The target was methionine sulfoxide reductase A from Photobacterium, or possibly one domain of it. The site was a largely helical surface, with hydrophobic patches among charged side chains, and the binder was an antibody Fv.

Target sequence: MSLKIKCEHMELTDLIKAVVSDYIEKMMVIDPEFKHLHVDIIKEDTGYAVDLNMDTEVFHKVSAKAHNVNLEECIKEAFFHFEKVVEKKAAHQ

Starting design: VH: QVQLQESGPGLVKPSETLSLTCAVSGYSVNGGIFWGWIRQPPGKGLEWIGSIFHNGKTQYNPSLKSRVTISVDTSKNQFSLKLSSVTAADTAVYYCAGIRFLTFDFPNWGQGTLVTVSS VL: QSVLTQPPSVSAAPGQKVTISCSGSSSNIGKYGVSWYQQLPGTAPKKLIYDNSRRASGIPDRFSGSKSGTSATLGITGLQTGDEADYYCGTLDSSLNSVFGGGTKLEIK

Predicted complex (target, then binder):
């Protein structure tokens, strides 16, 4: 499993790592050997943008995005969207 | 809309195996969520038994783990519970449910089925 | 004994507000999101709240959730007789097992 967190216009903090790690822990219940998860976080003038890209053996390539004025909420929303994409994609295959 | 329906014997003898099936309609059992069983003894609270993802990965309540098997039948769009060596303490309403894989909440529940363990 | 502690019962009059508490520890509520379920008499539980404060689809905004430290709270305003039910909190333990509180009976008097 390969995790990459990239931050633009802001520092990668321990809070960001902790929040992302909680989601990874849960994802590893399903696929402990998934290939890649990339988390791109950009600080914008009026908030944050988070972009998730995952490549797993179970779900293949999945991406999700979110925008929010609050960083922690932005990360959570991105993972909620990711969860929905995974659910919808799996149901159609 | 997702519907879940439990089925199986309502009466099971002590020491035997409780066996239930949950039929899923309006959603694929391969739908990218966990499928789980929860029970509720009469007049008491909810107890999570275990859950399964369609790839065969399971989680079981540690207090029941030695007696529980949960399985998925993708061809029938169903999942099942087997609980071995039952006693009167296993008398409960048994619910099947969907469980979201990142938030671990229970968005969909069957209507429940009472299983009584009695000789 | 439940890992999550809820009061056994609460009561209030129609139109009033009530809160229901759910107490845990740093290894469950302190780390993972809390969900809330309503169980009307003779029915299956129905999700009200997930991830501490997000309302499930179709749930009116008079139901609210919050978390502080190792404790979570369900708030219900504008109480109606149809709100008489058992309420359960739920979260994960440190091994990612699902755990529920013992339940709180809401009586409308």
């Amino acid at each position: 499993m390969s995790l990459k967190i990239k931050c633009e216009h802001m520092e990668l903090t321990d809070l960001i790592k902790a929040v992302v790690s909680d989601y990874i822990e849960k994802m590893m219940v399903i696929d402990p050997e998934f290939k890649h998860l990339h988390v791109d976080i950009i600080k914008e003038d009026t908030g944050y943008a988070v972009d998730l890209n995952m490549d797993t053996e179970v779900f293949h390539k999945v991406s999700a995005k979110a925008h929010n004025v609050n960083l922690e909420e932005c990360i959570k929303e991105a993972f909620f969207h990711f969860e929905k994409v995974v659910e919808k994609k799996a149901a159609h295959q | 809309q997702v519907q879940l329906q439990e089925s199986g014997p309502g009466l099971v003898k002590p020491s035997e195996t409780l066996s239930l099936t949950c039929a899923v309609s309006g959603y694929s059992v391969n739908g990218g969520i966990f499928w789980g069983w929860i029970r509720q003894p009469p007049g008491k609270g909810l107890e999570w038994i275990g859950s399964i993802f369609h790839n065969g990965k399971t989680q079981y309540n540690p207090s029941l783990k030695s007696r529980v098997t949960i399985s998925v039948d993708t061809s029938k769009n169903q999942f099942s519970l087997k609980l071995s060596s039952v006693t009167a303490a296993d008398t409960a309403v048994y619910y099947c449910a969907g469980i979201r894989f990142l938030t671990f909440d229970f968005p969909n529940w069957g209507q429940g089925t009472l299983v009584t363990v009695s000789s | 004994q439940s890992v999550l502690t809820q009061p056994p019962s609460v009561s209030a009059a129609p139109g009033q507000k009530v809160t229901i508490s759910c107490s845990g520890s740093s290894s469950n509520i302190g780390k993972y999101g809390v969900s809330w379920y309503q169980q009307l008499p003779g029915t299956a539980p129905k999700k009200l709240i997930y991830d501490n404060s997000r309302r499930a689809s179709g749930i009116p905004d008079r139901f609210s959730g919050s978390k502080s430290g190792t404790s979570a709270t369900l708030g219900i305003t504008g109480l109606q007789t149809g709100d008489e039910a058992d309420y359960y909190c739920g979260t994960l333990d440190s091994s990612l097992n699902s755990v529920f509180g013992g339940g709180t009976k809401l009586e409308i008097k």

All structures and binding outcomes here came from computation, and none was measured. Binder residues are numbered sequentially along each chain and prefixed H: (heavy) or L: (light); unprefixed residues belong to the target. Each step modified the incumbent, the best design so far.

Step 1 was H:p.Gly32Val, at a CDR-H1 glycine that grazed Phe59, Glu87 and Ala90. Against the starting design, it was computed to be strongly negative for binding and was dropped. No reliable pose emerged, leaving the cause unclear.

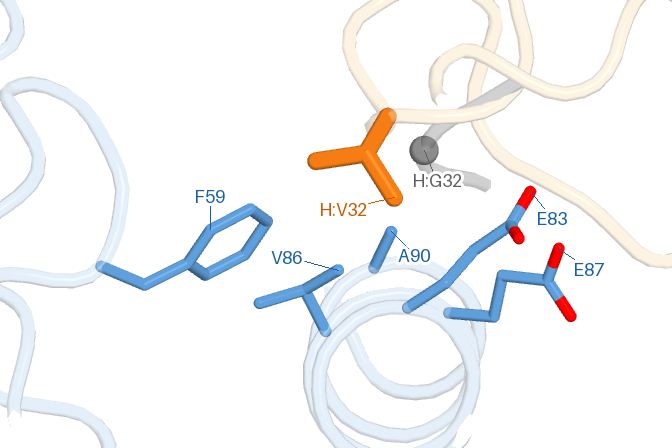
H:p.Gly32Val near Phe59, Val86, Glu87 and Ala90, with the old side chain gray, the new one orange and target residues blue. Each close-up shows one of several predicted models, with close polar atoms joined by dashes; the text counts only contacts that most of the models share.

Step 2, H:p.Phe104Arg, replaced a CDR-H3 ring that rested on Lys26. The predicted outcome was a gain of affinity, making this the incumbent. The arginine hydrogen-bonded to the Lys26 backbone, suggesting that a long side chain with a polar tip suited this spot.

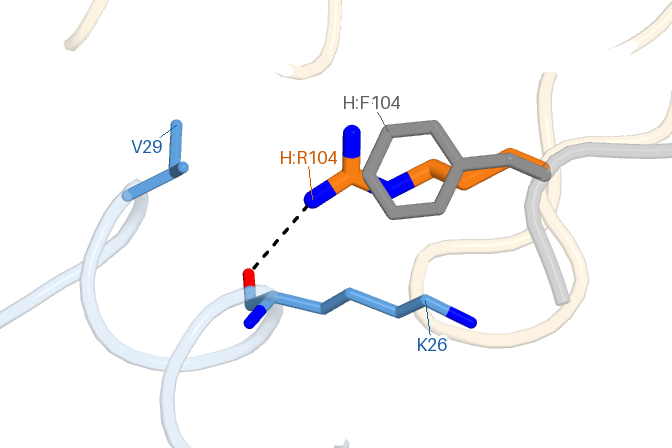
H:p.Phe104Arg beside Lys26 and Val29.

Step 3 tried H:p.Gly32Val on the new background, where the glycine brushed Phe59, Val86, Glu87 and Ala90. This binder was predicted to bind about as strongly as the incumbent and was not kept. Valine packed against Phe59, Val86 and Ala90, but H:Phe101 lost its backbone hydrogen bond to Glu83, perhaps cancelling the benefit.

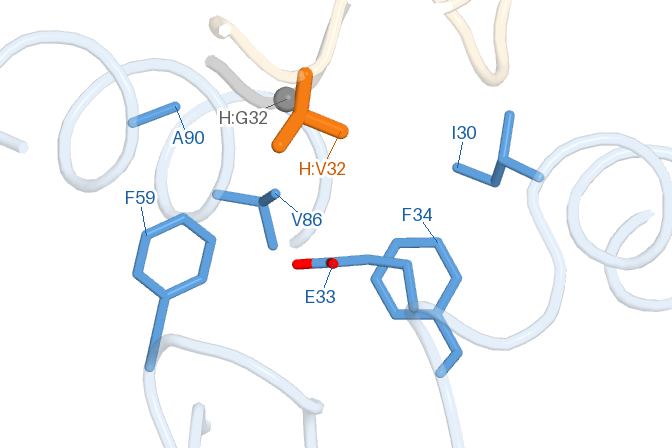
H:p.Gly32Val among Ile30, Phe59, Val86 and Ala90.

Step 4, H:p.Arg104Ser, changed the residue bonded to the Lys26 backbone. Predicted binding was far lower, so arginine stayed. There was no trustworthy pose, but serine may have been too short to reach Lys26 as phenylalanine and arginine had.

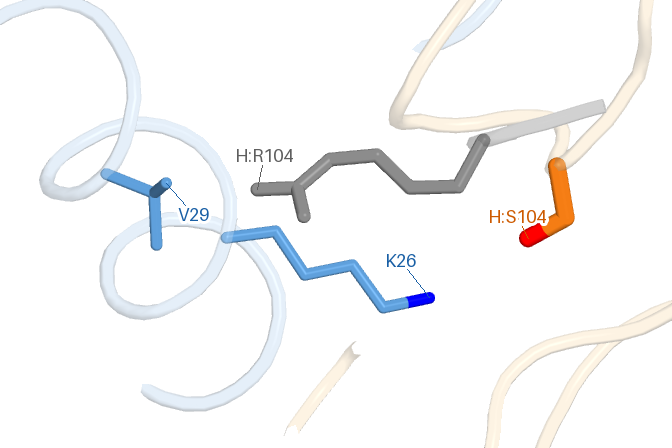
H:p.Arg104Ser beside Lys26 and Val29.

Step 5, H:p.Arg100Asn, replaced a CDR-H3 arginine that lay against Glu83 and Glu87 and formed salt bridges with both. It was computed to be strongly negative for binding and was discarded. Losing the charge pairs may have contributed, though no dependable structure was available to check.

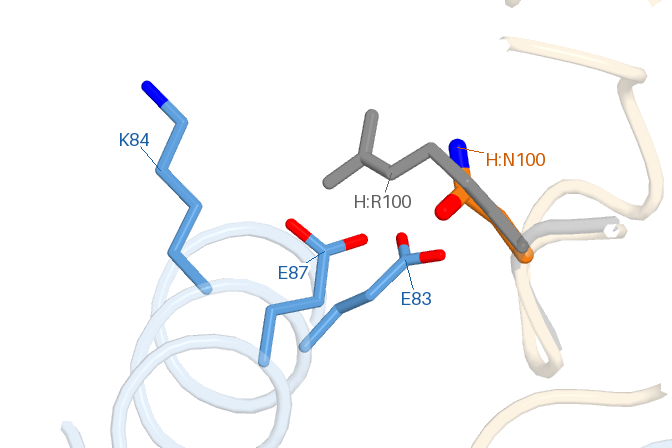
H:p.Arg100Asn near Glu83, Lys84 and Glu87.

Step 6 was H:p.Ile33Phe, at a CDR-H1 residue packed against Glu87. The prediction was a gain of affinity, and the mutation was carried forward. The ring also lay on Glu87, while H:Phe101 gained contact with Phe59 and H:His54 left Val58. A broader side chain may have seated the loops better, but the contacts offered no firm explanation.

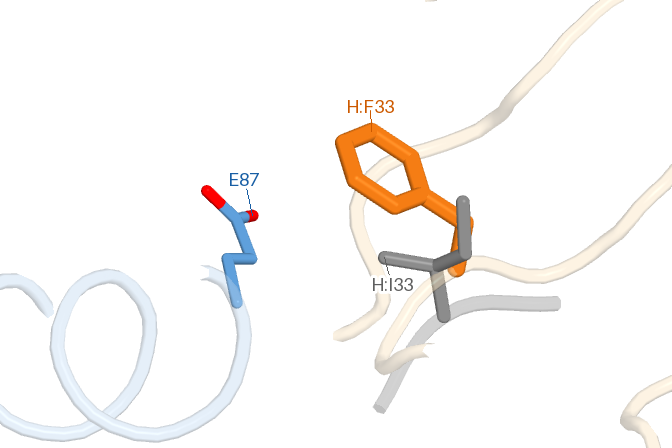
H:p.Ile33Phe beside Glu87.

Step 7, H:p.Phe53Ser, exchanged a CDR-H2 ring that covered Ile30 and Val58. This binder was expected to bind much more weakly than the incumbent and was rejected. Serine only skimmed Val29, and although H:His54 picked up Ile30, neighbouring contacts with Val29 and Phe59 disappeared. A small hydroxyl side chain was probably poor cover for this hydrophobic patch.

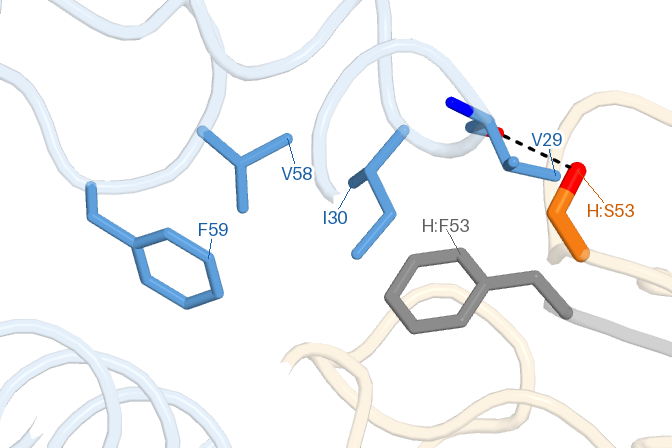
H:p.Phe53Ser near Val29, Ile30, Val58 and Phe59.

Step 8, H:p.Arg100Tyr, returned to the arginine paired with Glu83 and Glu87. Modelled binding was lower, and the incumbent stood. Tyrosine packed on both glutamates and hydrogen-bonded to Lys84 and Glu87, which apparently did not make up for the lost salt bridges in this background.

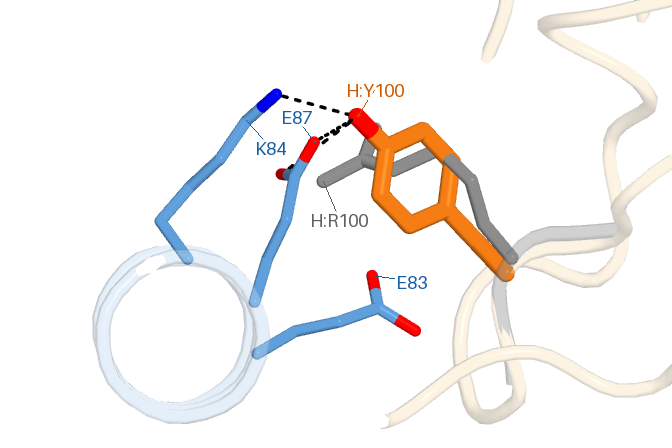
H:p.Arg100Tyr among Glu83, Lys84 and Glu87.

Step 9 combined H:p.Gly26Lys + H:p.Leu102Ser + L:p.Lys31Ala. The glycine had grazed Gln93, and the lysine Asp22 and Glu25. The leucine had packed against Lys26, Phe79 and Glu83, with backbone hydrogen bonds to Lys26 and Glu83. The set was computed to be strongly negative for binding and was dropped. No credible pose resulted; losing the leucine's packing was a plausible cause, but no mutation was isolated.

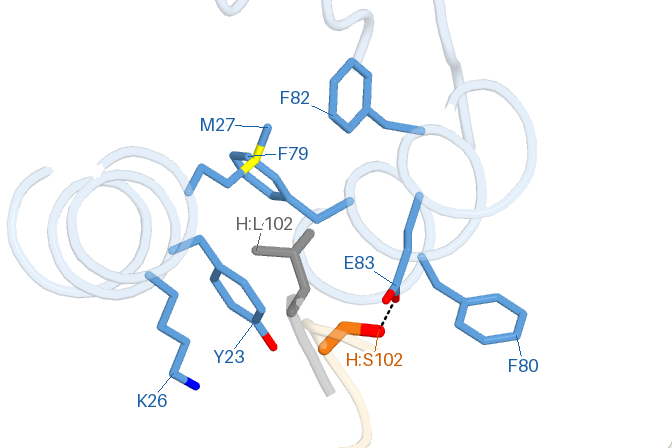
H:p.Leu102Ser among Tyr23, Lys26, Met27, Phe79 and Glu83.

Step 10, H:p.Ser28Arg, altered a CDR-H1 serine in faint contact with Ala90. The prediction was essentially no change in affinity, so serine remained. Arginine reached Gln93 at the target's C-terminal end, probably too exposed a contact to add much.

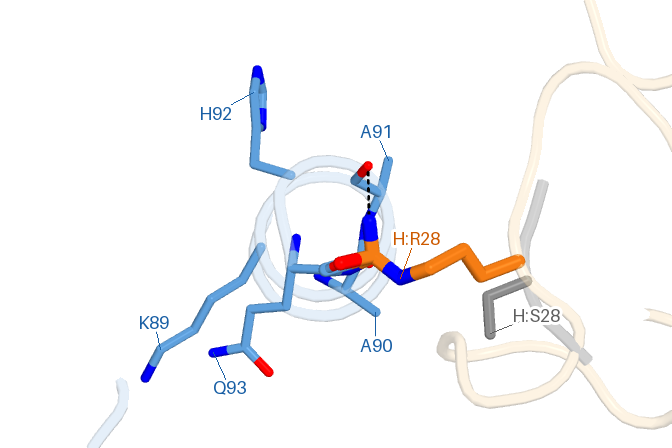
H:p.Ser28Arg near Ala90, His92 and Gln93.

Step 11, H:p.Arg100Trp, again replaced the partner of Glu83 and Glu87. This binder was predicted to bind far more weakly than the incumbent and was set aside. It could not be placed with confidence; a bulky, uncharged ring may have fitted badly between the glutamates.

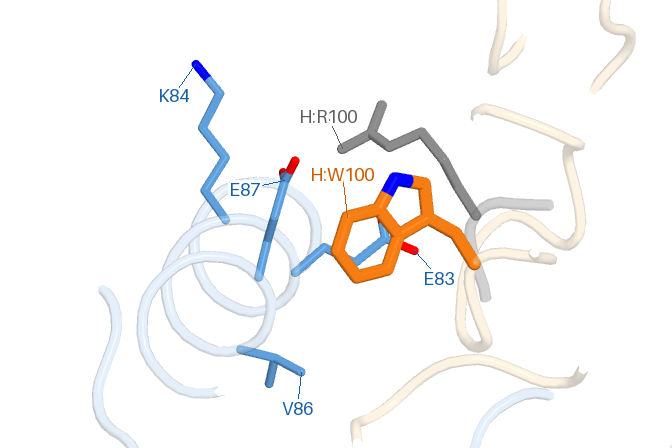
H:p.Arg100Trp near Glu83, Lys84, Val86 and Glu87.

Step 12 was H:p.Gly31Ile, at a CDR-H1 glycine just touching Ala90. Computed binding was lower, and glycine was retained. Isoleucine packed against Glu87 and Ala90, but H:Tyr27 lost both its hydrogen bond to the Glu87 backbone and its contact with Ala90. The added bulk seemed to displace a neighbour.

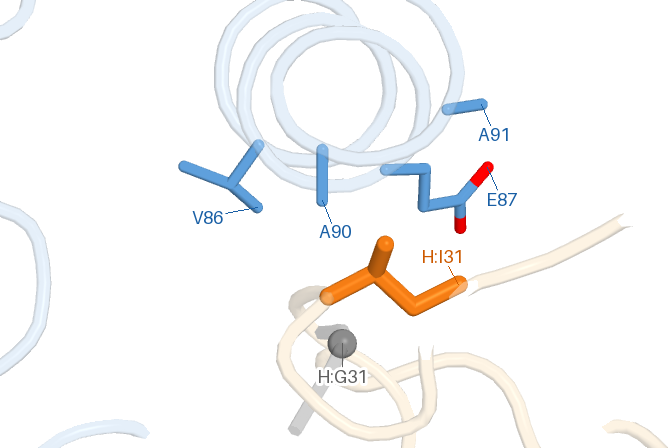
H:p.Gly31Ile near Val86, Glu87, Ala90 and Ala91.

Step 13, L:p.Asp51Leu, changed a CDR-L2 aspartate that lay against Lys76 and Phe80 and formed a salt bridge with Lys76. It was modelled as strongly negative for binding and was rejected. Leucine kept only the Phe80 contact, and H:Arg100 lost its bridge to Glu83. Hydrophobic packing apparently could not replace the charge pairing.

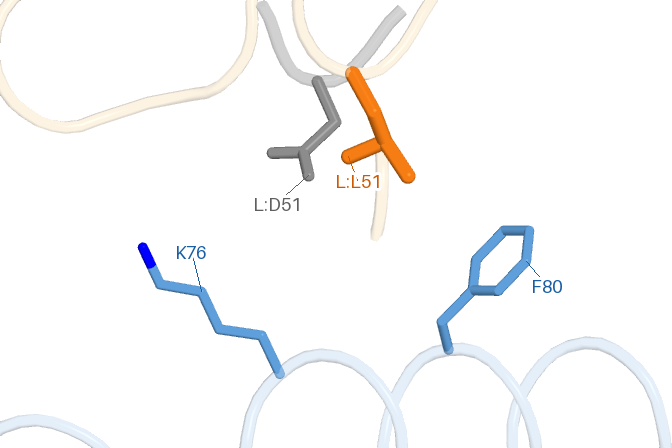
L:p.Asp51Leu beside Lys76 and Phe80.

Step 14 combined H:p.Gly32Val + H:p.Arg100Gly + L:p.Lys31Arg. The glycine had brushed Val86, Glu87 and Ala90, the arginine had bridged Glu83 and Glu87, and the lysine had grazed Asp22 and Glu25. The predicted outcome was a gain of affinity, and all three entered the incumbent.

H:Val32 packed against Ile30, Phe59, Val86, Glu87 and Ala90, H:Gly100 made little contact, and L:Arg31 formed a salt bridge with Asp22. H:Ser28 also gained a backbone-to-backbone hydrogen bond with Ala91. Removing the arginine side chain may have let CDR-H1 settle closer, though no single mutation could be credited. The salt bridges from H:Arg100 were evidently dispensable in this combination.

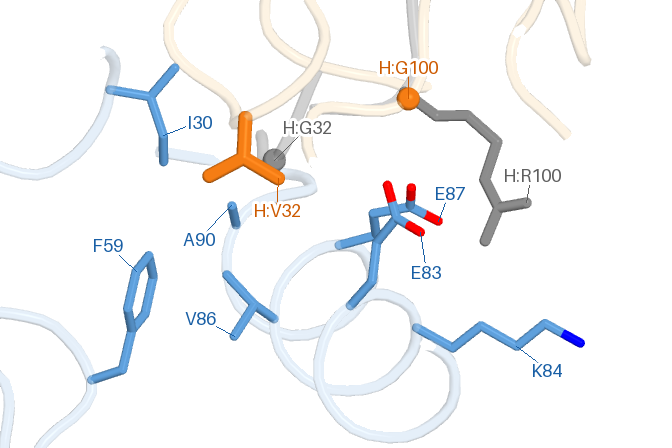
H:p.Gly32Val + H:p.Arg100Gly near Ile30, Phe59, Glu83, Val86, Glu87 and Ala90.

Step 15, H:p.Gly31Pro, revisited the glycine lightly touching Ala90. This binder was predicted to bind much more weakly than the incumbent and was not kept. Proline packed on Ala90, but H:Ser28 lost its hold on Ala91, His92 and Gln93. Together with the isoleucine result, this suggested that the loop needed glycine's small size or flexibility.

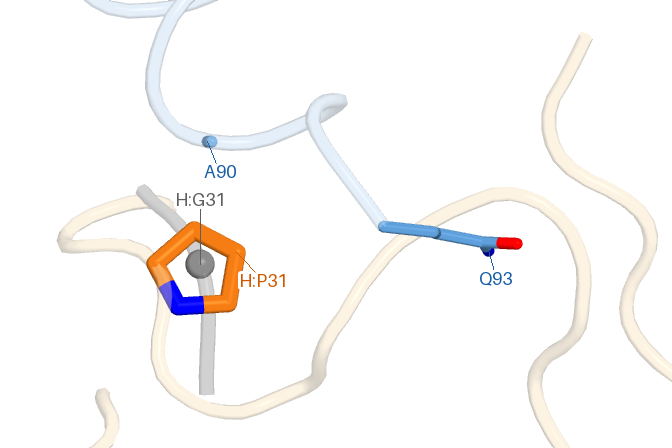
H:p.Gly31Pro near Ala90 and Gln93.

The best design overall came from step 14 and carried H:p.Gly32Val + H:p.Ile33Phe + H:p.Arg100Gly + H:p.Phe104Arg + L:p.Lys31Arg. It was predicted to bind far better than the starting design, with a confidently modelled interface.

Final design: VH: QVQLQESGPGLVKPSETLSLTCAVSGYSVNGVFFWGWIRQPPGKGLEWIGSIFHNGKTQYNPSLKSRVTISVDTSKNQFSLKLSSVTAADTAVYYCAGIGFLTRDFPNWGQGTLVTVSS VL: QSVLTQPPSVSAAPGQKVTISCSGSSSNIGRYGVSWYQQLPGTAPKKLIYDNSRRASGIPDRFSGSKSGTSATLGITGLQTGDEADYYCGTLDSSLNSVFGGGTKLEIK

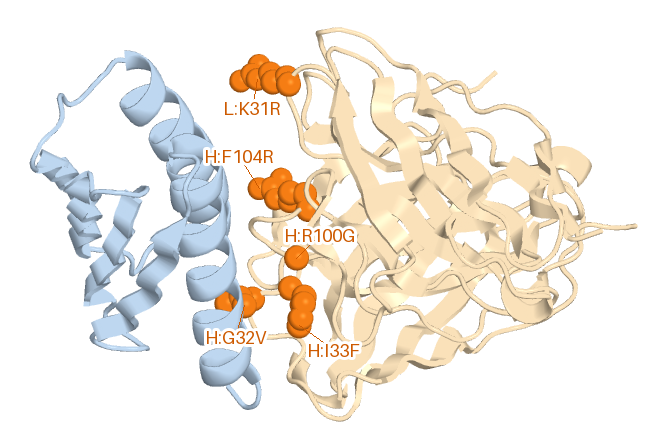
The whole final complex, with the target pale blue, the binder pale orange and side chains that differ from the start as orange spheres.

The predictions favored hydrophobic cover for the target's nonpolar patches: H:Phe34 and H:Phe53 over Ile30, H:Val32 and H:Phe101 between Ile30 and Val86, and H:Leu102 against Tyr23, Met27 and Phe79. The CDR-H3 backbone held Glu83 through hydrogen bonds, while H:Tyr27 and H:Ser28 gripped the target's C-terminal stretch. Phenylalanine suited H:33 over Glu87, and arginine suited H:104 beside Lys26. The light chain supplied complementary charges, with L:Asp51 facing Lys76, L:Arg54 facing Glu73 and L:Arg31 facing Asp22.

The predictions disfavored serine at H:53 or H:104, leucine in place of L:Asp51, isoleucine or proline at H:31, and asparagine or the large rings tried at H:100. They favored valine at H:32 only in company with H:Gly100 and L:Arg31, so these three were best carried as a set.